Our target is D,D-heptose 1,7-bisphosphate phosphatase from Clostridia.

Here is its sequence: MQKAVFLDRDGVINDNKMPVNKPEDFIFFPWTFEAIKMLNNAGYPVFVVTNQGGIEMGHLTHEDLKNIHDQMLADFHRQNIFICDIAYCPHFQSKCECRKPAPGMLFKLAKKHHIDLKASYMVGDREVDMDAGRRAGCKTIKIGKPCKNADYTAKNLLDAAKIIISAS

And here is the nanobody we start from: QVKLQESGGGLVQPGGSLRLSCASSVPVFSIARMGWYRQAPGKQRELVAGILNDGDTNYADSVKGRFTISRDDAKNTVFLQMNSLTTEDTAVYYCNAYYGRKGLQIAYWGQGTQVTVSS

Backbone model:
């Protein structure tokens, strides 16, 4: 089994000041490409786990999200940067096992890809990301302000990548 | 599904050399990144060397100047030339590839080949 890095999307990979409902709304942070390239070069498969409750609320469709993610992946691939898989939760208030802070997306990806969650990292900018990671048994990195369930705190994804590589 | 087959491991004296090979079941020019990792007894698996499809390489500090990763698209193979070996290089060496369809890149691993450096 291999160790991995799980990333929240909004506020980690891309700017989240405005809703992302179509590809042109998706704006990478300036450090995103370097950060993920660093993780790839260190041999960490990188996954995305994202709450997309806007689908249940009717702000975008599953196809809209696919178009956003197809463009994101194309932009990464052009830079030789690799995402292994993406899991998303379309629910907002409906009961489910996938919406963070529940760990369902992490368990699903770990089973599918044979990931050792105990040796893996969850990186997010919200407390729900840390809770999901902790419940899945991951090490947790909070971007921004510290919180109770964060093992590490980072300024941004590049800082988080440096922490992961140093701790390994 | 990608199959990776390592070869070239074995027993070697300190100061010696080995060349590891990794044959791929898919064309190596279609693989986004290949690499070599190693795992010594009681230690975690660590990166040794990586090579991107554009030829960009990276190495662990412990092997810089001694090891060289290379790719031969015609032979469908990635190599690790290992020179000036020490007992600290004793490990199982694993080939790794990022390969995918529809924009996603799945990590594949070989079964490993043993390298033992001992007098």

Nobody has measured binding here, so every structure and outcome you will see is a computed prediction.

## Mutant 1

Numbering each chain sequentially, we begin with A32S in the binder's CDR1, N58I in CDR2 and L104T in CDR3. This mutant is one to drop: it is predicted to bind worse than the parent, our best design so far, which for now is the start. Neither has a reliable position on the target, so contacts cannot tell us why.

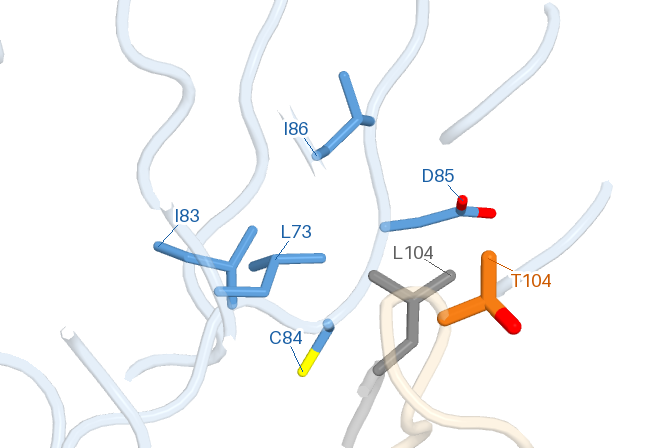
L104T, with the old side chain gray, the new one orange, and target residues L73, I83, C84, D85 and I86 blue. Only one of the repeated predictions is pictured each time, with dashes for its possible hydrogen bonds; a bond that most other predictions lack is treated as absent in the text.

## Mutant 2

If L104T is made alone, the binder is expected to bind worse. Threonine is shorter and more polar than leucine, so lost hydrophobic surface may matter, but we have no trustworthy complex to check that against.

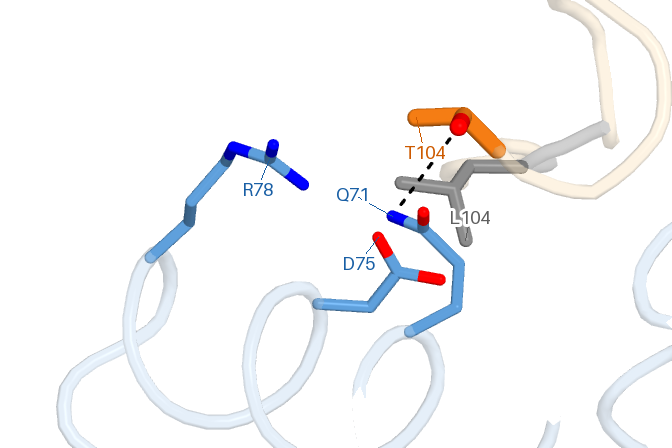
L104T with target Q71, D75 and R78, the old binder overlaid on the new pose.

## Mutant 3

For the CDR3 pair G103T and L104I, predicted affinity is lower than the parent's. Both new residues branch close to the backbone, which might restrict the loop. With the binding mode still uncertain, that is only a guess, and we keep the starting design.

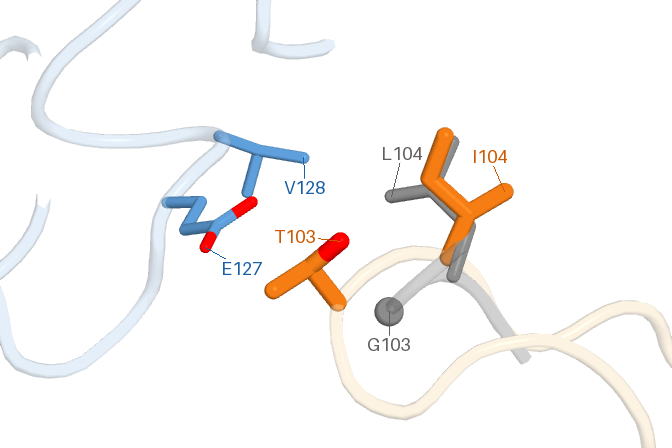
G103T and L104I with target E127 and V128, the old binder overlaid on the new pose.

## Mutant 4

The mutant with G103A and A107L, both in CDR3, should bind far more tightly than the parent, according to the prediction. It becomes our new parent.

Now we have a well-defined complex to read. Binder A103 rests against target L73, F76 and H77, and its backbone hydrogen-bonds to the backbone of target I83. Binder L107 lies against target Q2. Alanine is less flexible than glycine and may steady the loop, while both changes add nonpolar surface. They arrive together, so we cannot divide the credit.

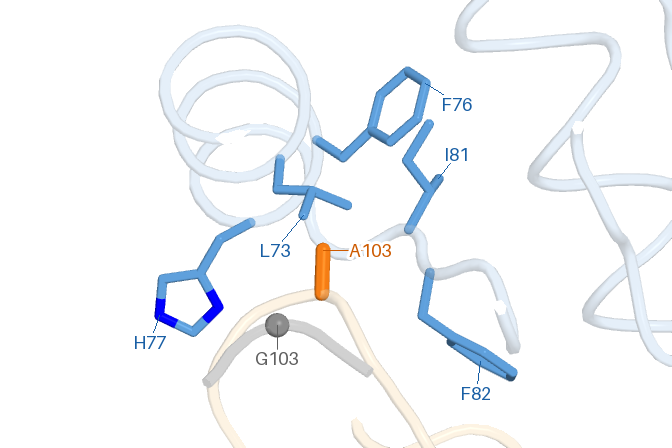
G103A with target L73, F76, H77, I81 and F82, the old binder overlaid on the new pose.

## Mutant 5

As a result of L52V and N58I in CDR2 and Y98F in CDR3, predicted affinity is lost.

In the parent, binder Y98 hydrogen-bonds to the backbone of target G43 and touches target P45, F82 and C84. Phenylalanine lacks the hydroxyl, loses that bond and meets target N40 and F82. Binder residue 52 leaves target K37, N40 and N41 for N80, and binder residue 58, once against target N41, now only grazes it. The missing bond may contribute, but the whole binder also moves.

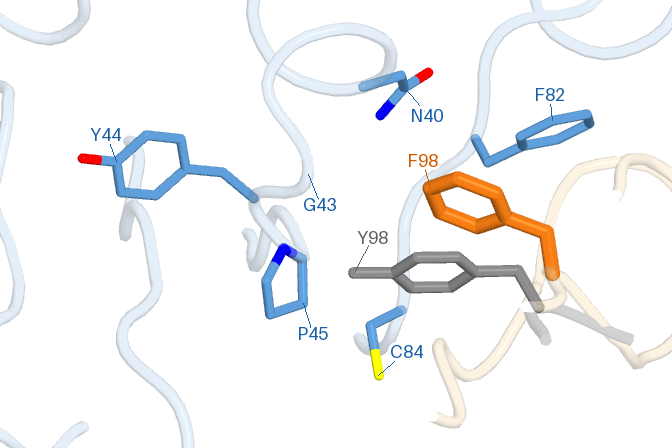
Y98F with target N40, G43, Y44, P45, F82 and C84.

## Mutant 6

The I106P mutant, in CDR3, is another to drop, with weaker modelled binding.

Binder I106 has no lasting contact with the target, and proline just brushes target C84. The binder also repositions: its R33 gives up hydrogen bonds to the backbone of target N40 and N41, and its framework Y37 takes them over. Proline's rigid ring may reshape the loop, though these contacts don't clearly explain the loss.

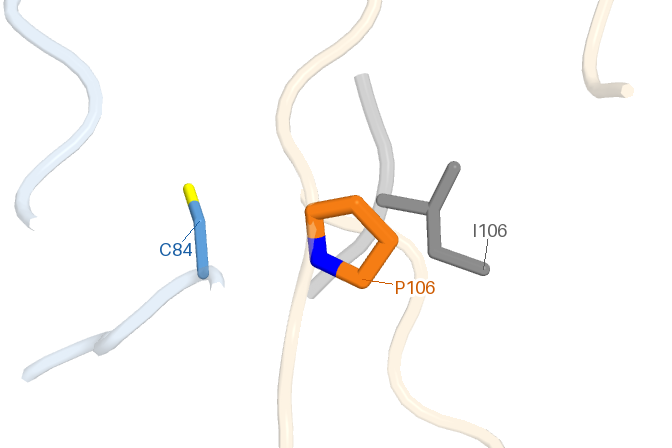
I106P with target C84.

## Mutant 7

If we make A32P in CDR1 with L104Y and L107K in CDR3, the binder is predicted to bind far worse.

In the parent, binder A32 touches target F82, binder L104 meets target L73 and I83, and binder L107 meets target Q2. The mutant cannot be placed reliably. Tyrosine may crowd a hydrophobic spot that suits leucine, or lysine's charge may be unwelcome, but neither is tested alone.

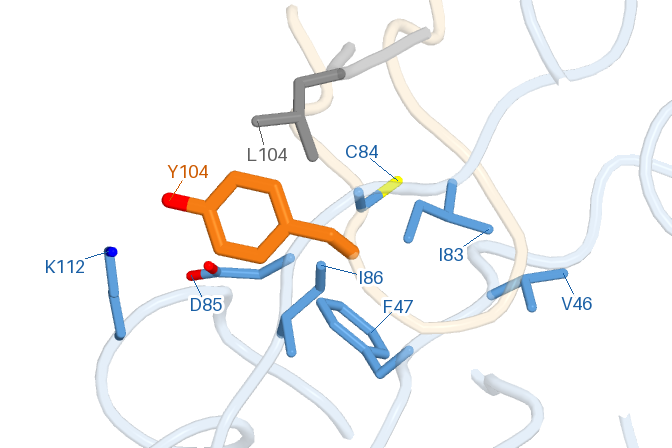
L104Y with target F47, I83, C84, D85 and I86, the mutant overlaid on the parent's pose.

## Mutant 8

With L52F and D56T in CDR2 and Y98H in CDR3, computed affinity is far lower than the parent's.

Neutral threonine cannot keep the salt bridge from binder D56 to target K37. Histidine is shorter than tyrosine and may not reach the backbone of target G43, while phenylalanine adds bulk beside target N40 and N41. Any of these could explain why no convincing complex emerges.

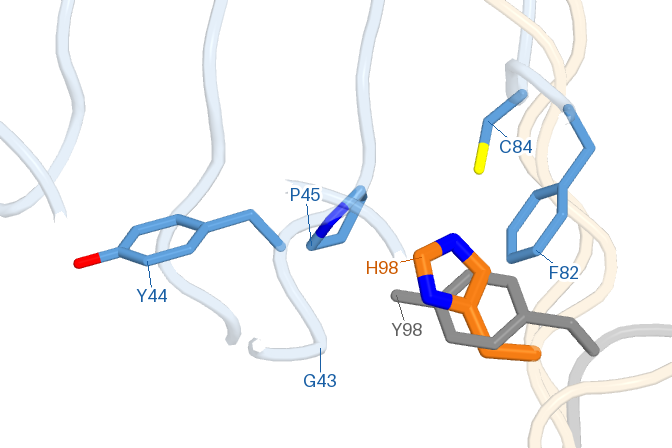
Y98H with target G43, Y44, P45, F82 and C84, the mutant overlaid on the parent's pose.

## Mutant 9

The mutant carrying R33L in CDR1 and L104T in CDR3 is expected to bind far less tightly than the parent.

Binder R33 hydrogen-bonds to the backbone of target N40 and N41, which a leucine side chain cannot do. Threonine offers less nonpolar surface to target L73 and I83. The mutant has no dependable pose, and although L104T alone hurts the starting design, we cannot assign its share here.

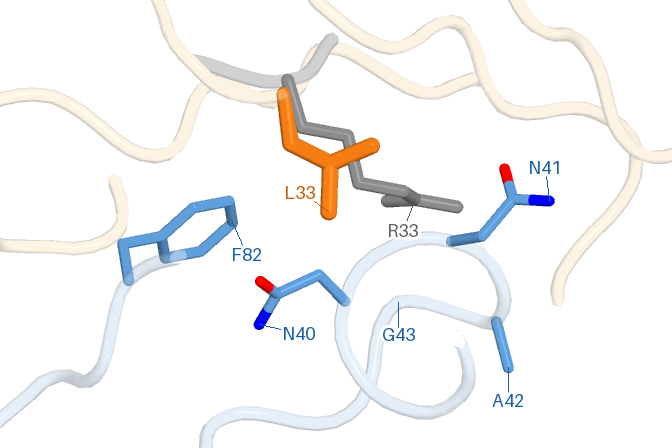
R33L with target N40, N41, A42, G43 and F82, the mutant overlaid on the parent's pose.

## Mutant 10

As a result of A32P, N58S and A103Y, one change in each CDR, predicted affinity is neither gained nor lost. The parent stays.

Binder P32 still touches target F82, while binder S58 lets go of target N41. Binder Y103 lies along the target helix at L73, A74 and H77, but lacks alanine's contact with target F76 and its backbone bond to target I83. The binder shifts too, bringing its Y37 to target N41 and G43. Perhaps gains and losses cancel.

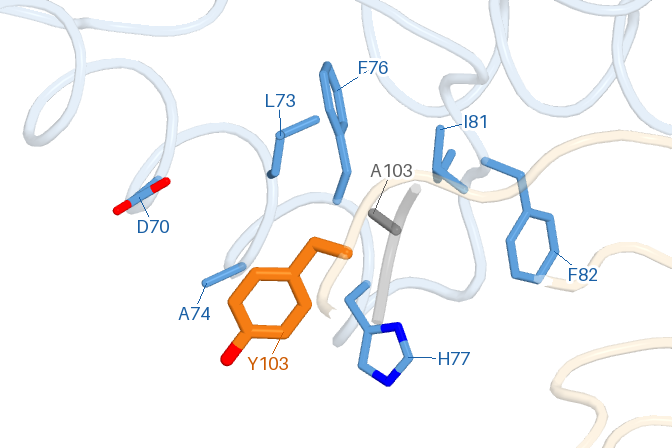
A103Y with target L73, A74, F76, H77 and F82.

## Mutant 11

The mutant with D56E in CDR2 and Y98R and A103G in CDR3 is one to discard: it is predicted to bind far worse.

We again lose any clear placement. Glutamate keeps the charge that pairs with target K37, though at a longer reach. Arginine replaces an aromatic ring beside target P45, F82 and C84 with a flexible, charged chain. Glycine removes the methyl group facing target L73 and may loosen the loop. The last two look more disruptive, but that is inference.

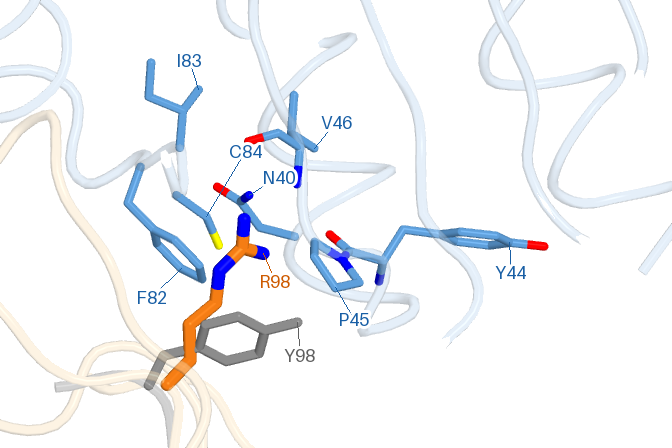
Y98R with target N40, Y44, P45, F82 and C84, the mutant overlaid on the parent's pose.

## Mutant 12

If A32Y in CDR1 is combined with Q105Y and L107Q in CDR3, modelled binding is far worse.

The parent's A32 and Q105 both touch target F82, so two large rings might crowd that spot and disturb the backbone bond between binder residue 105 and target I83. Glutamine also replaces the nonpolar leucine beside target Q2. Without a credible complex, we cannot choose among these explanations.

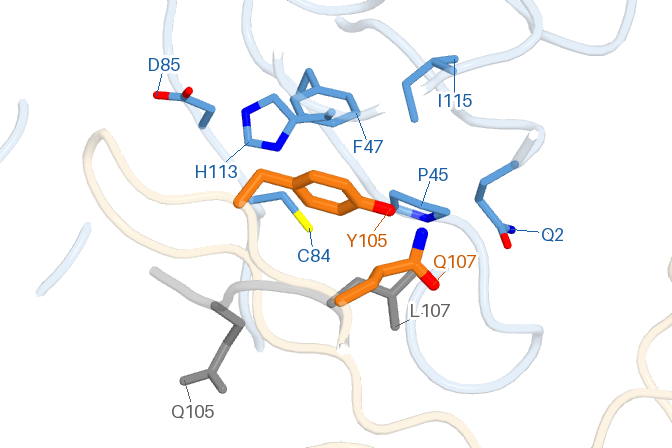
Q105Y and L107Q with target Q2, P45, C84, D85 and H113, the mutant overlaid on the parent's pose.

## Mutant 13

For N58S in CDR2 with Q105Y and I106P in CDR3, predicted affinity is higher than the parent's. We carry all three changes forward.

Binder Y105 keeps the backbone bond to target I83 and the contact with target F82, and now both leans on and hydrogen-bonds to target H77. Binder P106 settles against target C84, while binder S58 releases target N41. As the binder shifts, its Y37 replaces its R33 at target G43 and the backbone of target N41.

Tyrosine's ring and hydroxyl plausibly suit this aromatic, partly polar patch. Notice, though, that we have seen each change before in a mutant that brings no gain, and I106P alone is harmful. Context seems to matter.

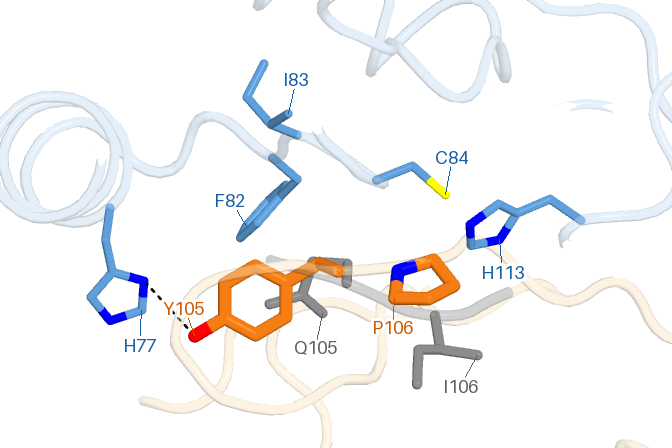
Q105Y and I106P with target H77, F82, I83, C84 and H113.

## Mutant 14

The mutant with L52M in CDR2 and L107W in CDR3 is expected to bind far less tightly than this new parent.

Methionine keeps leucine's contact with target N80 and adds target F82. The parent's L107 now sits against target G43 and P45, and tryptophan extends this to target N40, Y44 and C84. But that residue's backbone hydrogen bond to target Q2 disappears. So do the bonds from binder Y37 and Y98 to the backbone of target N41 and N40, respectively, and binder W109's contact with target Q2. The bulky ring may wedge the interface apart, so touching more residues need not help.

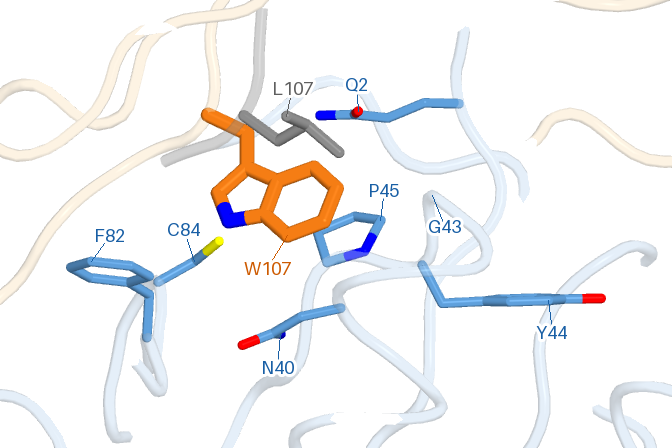
L107W with target Q2, N40, G43, Y44, P45 and C84.

## Mutant 15

As a result of A103Y alone, in CDR3, predicted affinity is gained, and we keep the change.

In this parent, binder A103 touches only target L73. Tyrosine spans target L73, A74 and H77, and covering more of that helix probably explains the gain. Binder Y105 stops leaning on target H77 but keeps its hydrogen bond there. Mutant 10 includes the same change with no net benefit, possibly because of its companion changes or its different CDR3.

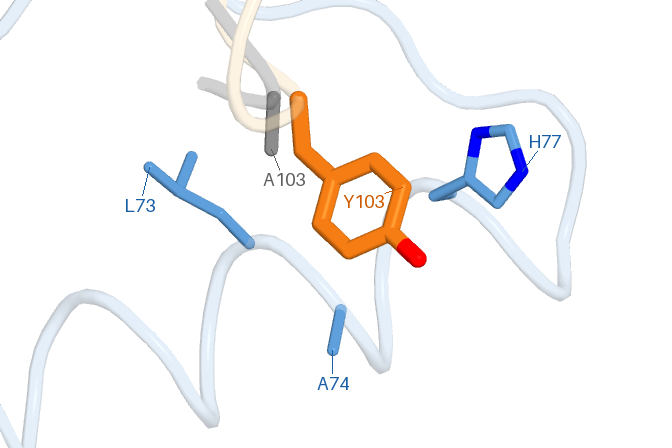
A103Y with target L73, A74 and H77.

## What this target wants

Mutant 15 is our best design overall, predicted to bind far better than the start through a well-defined interface. It carries N58S, G103Y, Q105Y, I106P and A107L.

Here is its sequence: QVKLQESGGGLVQPGGSLRLSCASSVPVFSIARMGWYRQAPGKQRELVAGILNDGDTSYADSVKGRFTISRDDAKNTVFLQMNSLTTEDTAVYYCNAYYGRKYLYPLYWGQGTQVTVSS

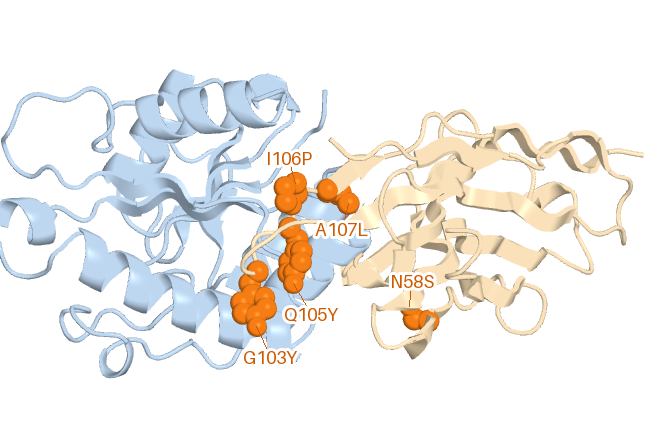
The whole final complex, with the target pale blue, the binder pale orange and side chains that differ from the start as orange spheres.

So what do the predictions favor? Above all, they favor a CDR3 that follows the target loop from F82 to D85 and covers the nearby helix. That means tyrosine at binder position 103 for the helix, and leucine at 104 against target L73 and I86. Tyrosine at binder position 105 hydrogen-bonds to target H77 and pairs backbones with target I83. Proline at binder position 106 fits against target C84, though it is favored only in combination. Leucine at binder position 107 covers target G43 and P45.

They also favor hydrogen-bonding side chains around target N40 and N41, supplied by binder R33, Y37 and Y98. The binder's framework extends this network, with Q44, R45 and W109 bonding to target S168, G43 and Q2, respectively. Binder position 58 can do without a steady contact.

Finally, the predictions argue against threonine at binder position 104. On the less certain evidence of combined changes, they also discourage glycine at binder position 103, bulky or polar replacements for binder L107, and giving up binder R33 or Y98. They favor added bulk where it covers target surface and leaves the hydrogen bonds intact.